Tuning a minibinder against a bacterial helix-turn-helix protein

The starting design is a 74-residue minibinder that lays its first helix against a bacterial helix-turn-helix domain-containing protein.

Starting binder: EEEDDDDSSDEEGSAIFTALQTVKRIWREKGGGKVGKDEVLKDALKELLKDFPSEREARRAARKGWNKLEKQMQ

Target: MEDRWLSVNEICTYLGVGRDAVYKWIEMRNMPAHRAGRLWKFKKEEVDQWMRGGGADESSHKSAETGDALHANATNS

Predicted starting complex, target first:
Amino acid sequence: MEDRWLSVNEICTYLGVGRDAVYKWIEMRNMPAHRAGRLWKFKKEEVDQWMRGGGADESSHKSAETGDALHANATNS
Amino acid sequence: EEEDDDDSSDEEGSAIFTALQTVKRIWREKGGGKVGKDEVLKDALKELLKDFPSEREARRAARKGWNKLEKQMQ
Repeated sequence: MEDRWLSVNEICTYLGVGRDAVYKWIEMRNMPAHRAGRLWKFKKEEVDQWMRGGGADESSHKSAETGDALHANATNS
Repeated sequence: EEEDDDDSSDEEGSAIFTALQTVKRIWREKGGGKVGKDEVLKDALKELLKDFPSEREARRAARKGWNKLEKQMQ
């Protein structure tokens, strides 16, 4: 519905988290962010897709892992 | 009454994060500790000036970015 660039503060409000969490997610969990000069901007739909894929979660392997591929590989933790 | 998380904190925090990423990249390119802070900041400033509204703001952000990098290293 709305397709505009969100600031860090706006994305914080949208997700209900603090700025520290957003910065950490950009660095450590590949939260989609776009640099606009010296500032960072976000596309709501990209962040939504990232959230649905478990990006704020620590388990980045879940889709490939789903237990299936791991019988041969032993560890599933 | 309070809009600090709206205007001053948001933009400054975002700018410092930009500076941190730039400083960290240059620091790694220069061997990660083989050159001093001044050399890294000098190169970072050159890049940041293109995107910051003033040299003063770029230099401030670069210094704060370096401080964060130092904390991450130690």

Along that helix, binder S14, F17 and T18 meet a patch around target Y23, L39 and W40, while binder Q21 and K24 reach target E27. Binder D51, F52 and P53, where the second helix turns into a loop, gather around target R38. Every structure and binding outcome here is a computed prediction, not a measurement. Substitutions always refer to the binder.

1. S14D replaces a serine that touches target L39 and hydrogen-bonds with target Y23 and W40. Does it affect predicted binding at all? Yes, it strengthens it. Aspartate keeps those contacts, adds a side-chain hydrogen bond to target Y23 and nestles against V8 and W40. This apparently outweighs losses elsewhere, including binder Q21's bond to target E27. The mutant becomes the running best.

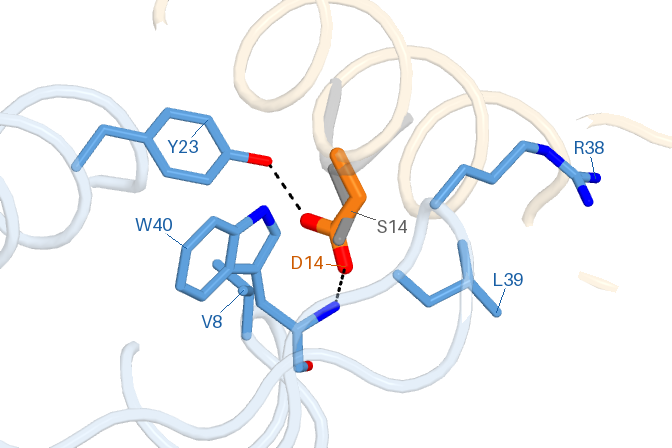
S14D among target V8, Y23, L39 and W40, with the old side chain gray, the new one orange and target residues blue. Throughout, dashed lines are the polar contacts of just the one model drawn; the text follows the consensus of the predictions, so the two can differ.

2. S9T alters a loop serine that grazes target R19. Does it compromise predicted binding? No, it roughly matches the running best. Threonine stays just as peripheral, which probably explains the tie, and is not adopted.

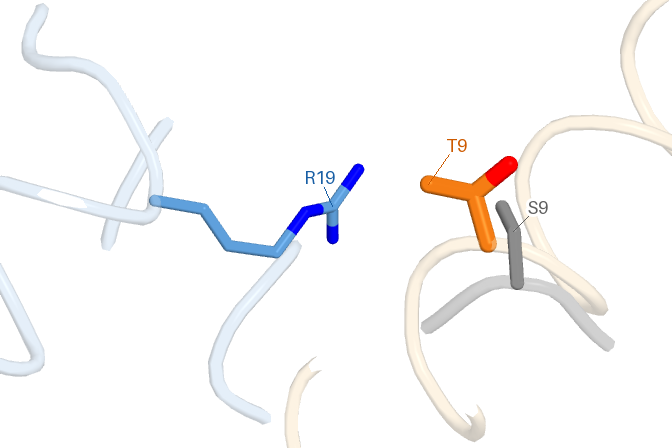
S9T beside target R19.

3. S9Q, E11L, F17V and F52A arrive together. Binder S9 grazes target R19, E11 and F52 engage target R38, and F17 rests on target Y23, I26 and W40. Does this mutant qualify as an improvement? It doesn't; predicted binding falls sharply. No reliable placement emerges. Losing two aromatic rings and a salt bridge could be responsible, but their effects cannot be separated.

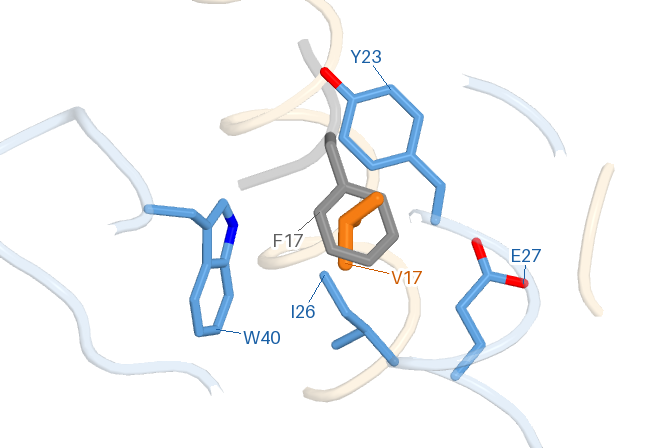
F17V with target Y23, I26, E27 and W40.

4. E1S, D10P, G13S and Q72E change two residues without lasting target contacts, plus D10, which touches target N9, and G13, whose backbone bonds to target Y23. How is this mutant predicted to fare? Better, and it becomes the running best. Binder S13 adds a hydrogen bond to target R19 and leans on R19 and Y23, while binder P10 still touches target N9 and may steady the helix's start. These gains plausibly offset placing binder E72 near the like-charged target E27.

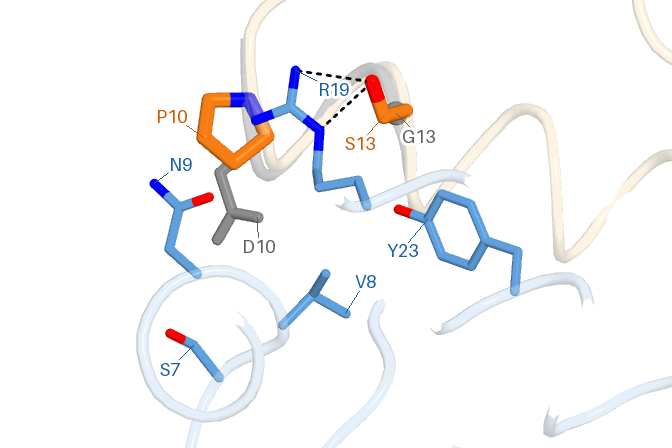
D10P and G13S near target N9, R19 and Y23.

5. I16V, L20K, Q21L and L69F replace residues with no persistent target contact, apart from Q21's brush with target E27. Should this mutant bind worse than the running best? No, it is expected to bind better, and all four substitutions carry forward. Binder K20 forms a salt bridge with target E27, and binder L21 lies against target E27 and W40. Charge pairing and added nonpolar contact may both contribute.

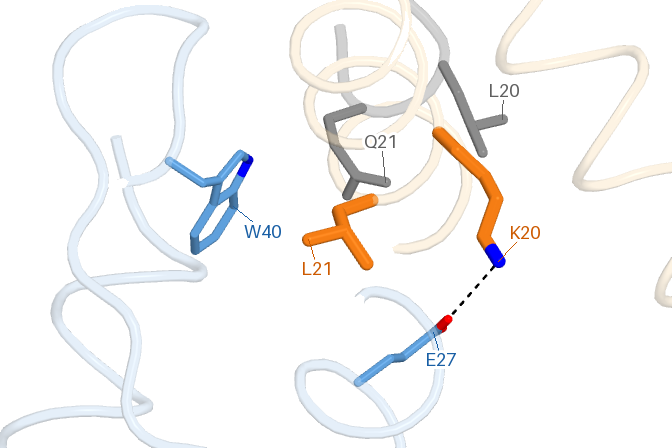
Q21L and L20K beside target E27 and W40.

6. E11L, F17W, K24R and E47H alter, respectively, a contact with target L39, the ring against target Y23 and W40, a salt bridge to target E27, and a position off the interface. Do they change predicted binding? Yes, they weaken it greatly. The bound arrangement is uncertain; tryptophan may be too bulky here, though it is not tested alone.

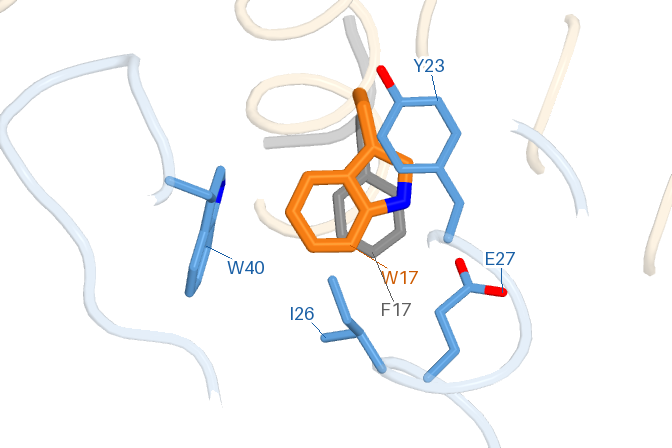
F17W with target Y23, I26, E27 and W40.

7. S8L, S13A, D14S and E39D come next. Binder S8 and S13 bond to target R19, S13 and D14 bond to target Y23, and binder E39 has no lasting partner. Do they compromise predicted binding? Yes, severely. Binder A13 keeps only its packing against target R19, and binder S14 lacks aspartate's side-chain bond to target Y23. The thinner hydrogen-bond network is a likely cause.

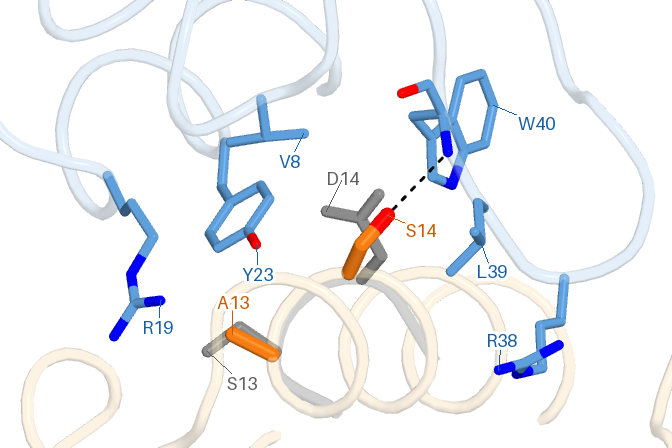
D14S and S13A near target V8, R19, Y23 and W40.

8. D6A, D7N, S9T and K50P replace residues that stay clear of the target, except for S9's glancing contact with target R19. If only improvements are kept, does this mutant qualify? It does; predicted binding rises, making it the running best. None of the new residues holds a target contact, so the contacts do not explain the gain.

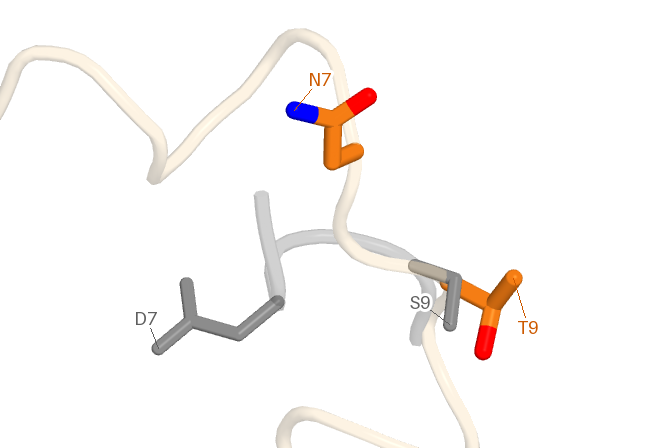
D7N and S9T, with the old binder laid onto the new pose and no target residue near enough to draw.

9. E11P, A15F, F17L and D51R change residues that meet target L39, R38, Y23 and R35, respectively, the last through a salt bridge. How does predicted binding compare with the running best? It is far worse, with no dependable bound structure. Arginine would face the target's positive R35 and R38, and the other substitutions may also spoil the fit.

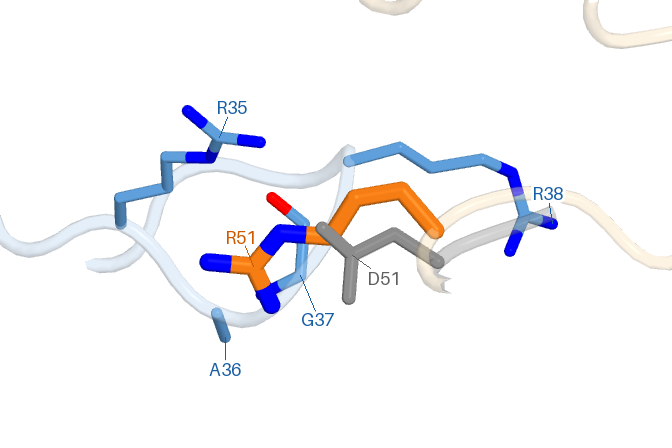
D51R laid onto the earlier design's pose, near target R35, G37 and R38.

10. E11W, D14I, A15Q and E72H replace residues touching target L39, bonding to Y23 and W40, touching R38 and lying near E27, respectively. Should we expect weaker binding? Yes, much weaker. The binder cannot be placed with confidence. Isoleucine cannot make aspartate's side-chain hydrogen bonds, which is one possible cause among several.

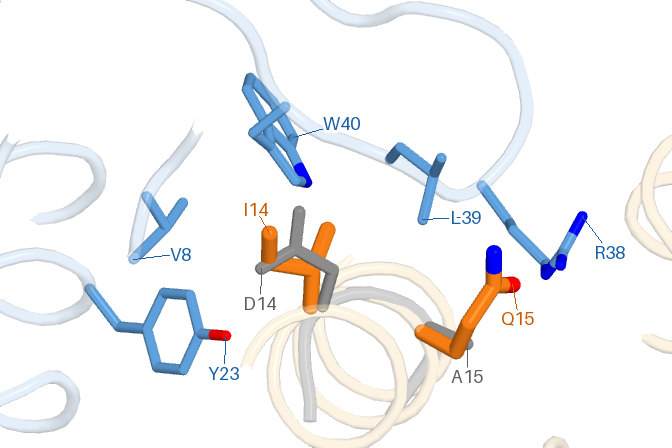
D14I and A15Q laid onto the earlier design's pose, near target Y23, R38 and W40.

11. P10K, D14N, T18V and K24S alter a contact with target N9, hydrogen bonds to target Y23, R38 and W40, and a salt bridge to target E27. Does predicted binding move? Yes, it drops steeply. No trustworthy pose results, perhaps because several polar anchors change at once.

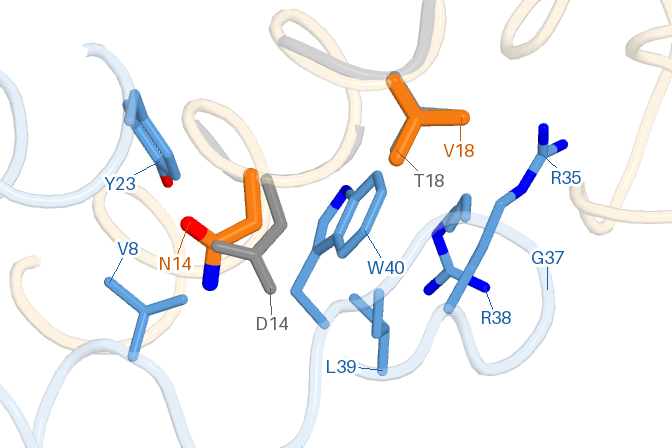
D14N and T18V laid onto the earlier design's pose, near target Y23, R35, R38 and W40.

12. G33P changes a loop glycine with no regular target contact. Does it compromise predicted binding? No, it comes out about level. Proline also stays off the target, probably explaining the indifference, and the running best stands.

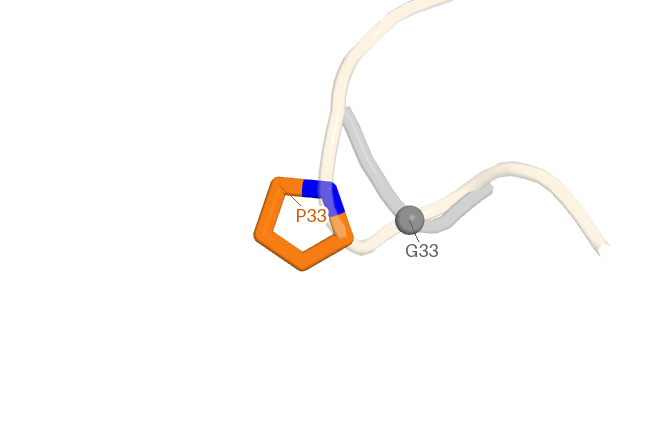
G33P, with no target residue near enough to draw.

13. F52Y adds a hydroxyl to a ring resting on target R38. Does it earn a place as an improvement? It doesn't; predicted binding goes down. Tyrosine still meets target R38, but binder P53 no longer does, suggesting that the hydroxyl disturbs how the loop sits.

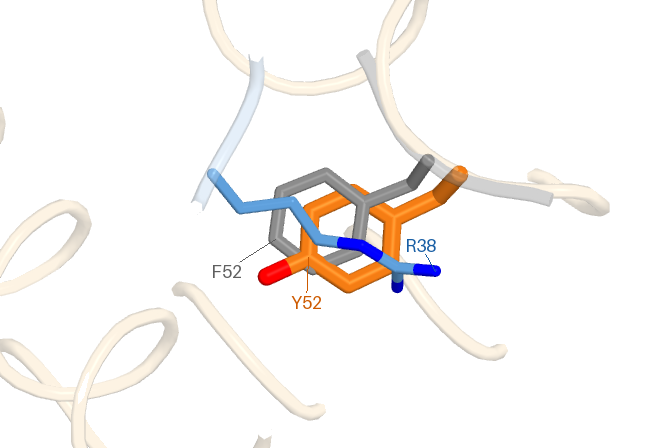
F52Y beside target R38, with the old binder laid onto the new pose.

14. S8L, S13A, D14S and K20L replace a now unengaged loop serine, two residues bonded to target Y23, and a lysine paired with target E27. How is this mutant expected to fare? Far worse. Both binder positions 13 and 14 lose their bonds to target Y23, and binder L20 cannot form a salt bridge. As in mutant 7, lost polar contacts probably matter.

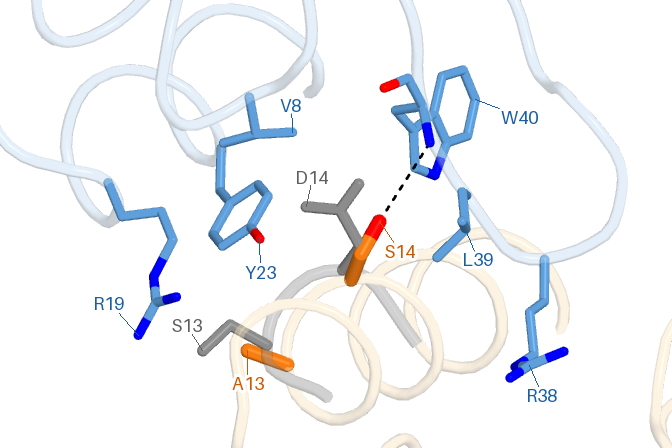
D14S and S13A with target R19, Y23, L39 and W40.

15. P10F, K20Y, L48W and F52V change residues that touch target N9, pair with E27, skim R35 and rest on R38, respectively. Should this mutant bind worse than the running best? Yes, far worse by prediction. Binder F10 scarcely reaches the target, and binder Y20 trades the salt bridge for a hydrogen bond and packing. Binder W48 and V52 both touch target R38, apparently without compensating.

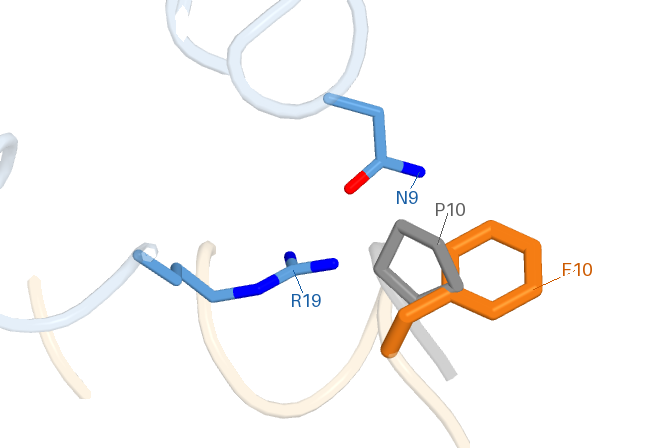
P10F near target N9 and R19.

16. T18V replaces a threonine that touches target R35 and R38 and hydrogen-bonds to target W40 and the backbone of R38. Does it do anything to predicted binding? Yes, it weakens it greatly. Similarly sized valine fits against all three residues but makes neither bond, strongly suggesting that the hydroxyl is what counts.

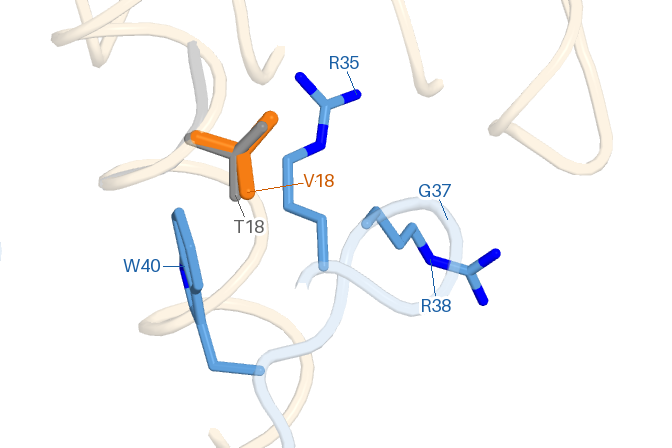
T18V among target R35, R38 and W40, with the old binder laid onto the new pose.

17. E11V, S13D, D14F and K20P replace partners of target L39, R19, Y23 and E27, respectively. Do they compromise predicted binding? Yes, badly, leaving no credible pose. Phenylalanine lacks aspartate's bonding group, and a mid-helix proline may distort the binder, though neither effect is isolated.

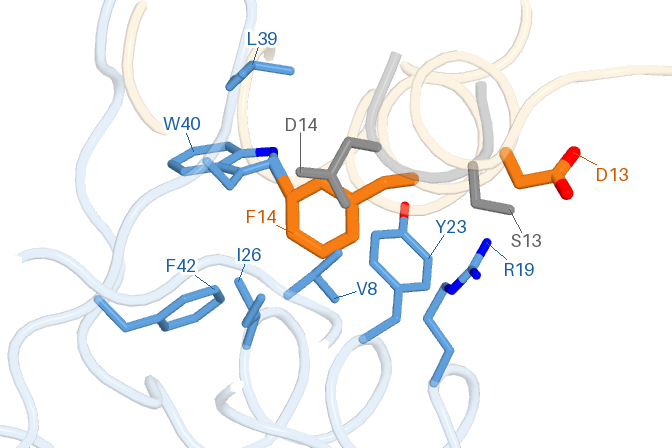
D14F and S13D near target V8, R19, Y23 and W40.

18. P10R, F17Y, K20R and E72V alter a contact with target N9, the ring against target Y23 and W40, and two charges near target E27. Does this mutant qualify as an improvement? It doesn't; predicted binding is far lower. Without a reliable bound structure, the contacts cannot say which substitution is responsible.

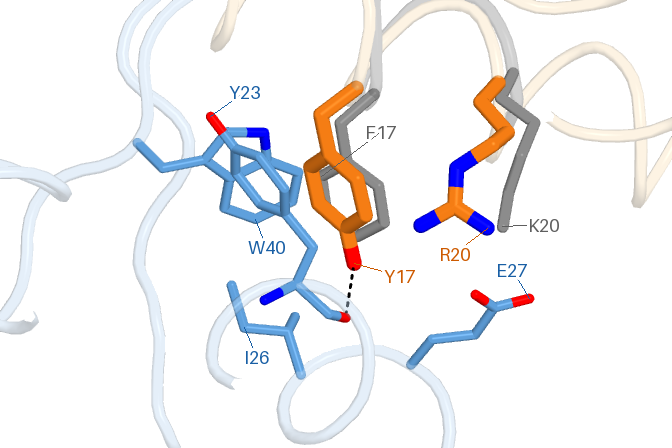
F17Y and K20R with target Y23, I26, E27 and W40.

The overall best is mutant 8, which also carries the substitutions of mutants 1, 4 and 5. Its interface is modelled confidently, and it is predicted to bind far better than the starting design.

Final binder: SEEDDANSTPEESDAVFTAKLTVKRIWREKGGGKVGKDEVLKDALKELLPDFPSEREARRAARKGWNKFEKEMQ

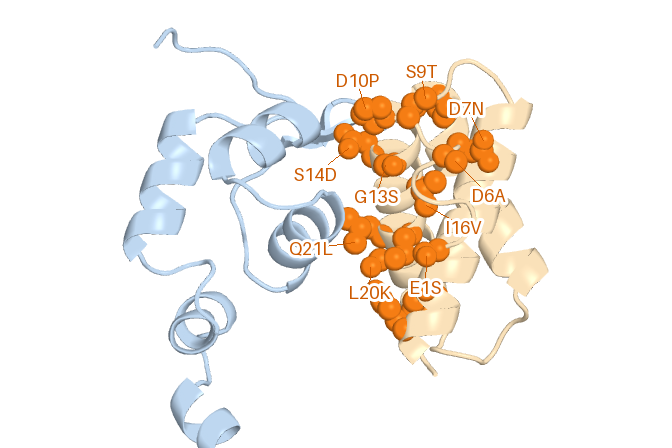
The final complex, with the target pale blue, the binder pale orange and side chains that differ from the start as orange spheres.

What does this target want from a binder? The predictions favor a helix with aspartate at 14, bonding to target Y23 and the W40 backbone, and threonine at 18, bonding to target W40 and the R38 backbone. Single substitutions support both, as they do phenylalanine over tyrosine at binder position 52, against target R38.

Grouped substitutions give more tentative support to binder P10 at the helix's start, a small polar S13, nonpolar F17 and L21 beside target W40, positive K20 and K24 facing target E27, and negative D51 facing target R35. The predictions argue against stripping the hydrogen-bonding groups from binder positions 14 and 18. They also suggest caution about replacing binder F17 or breaking the charge pairs, although those changes are only ever tested alongside others.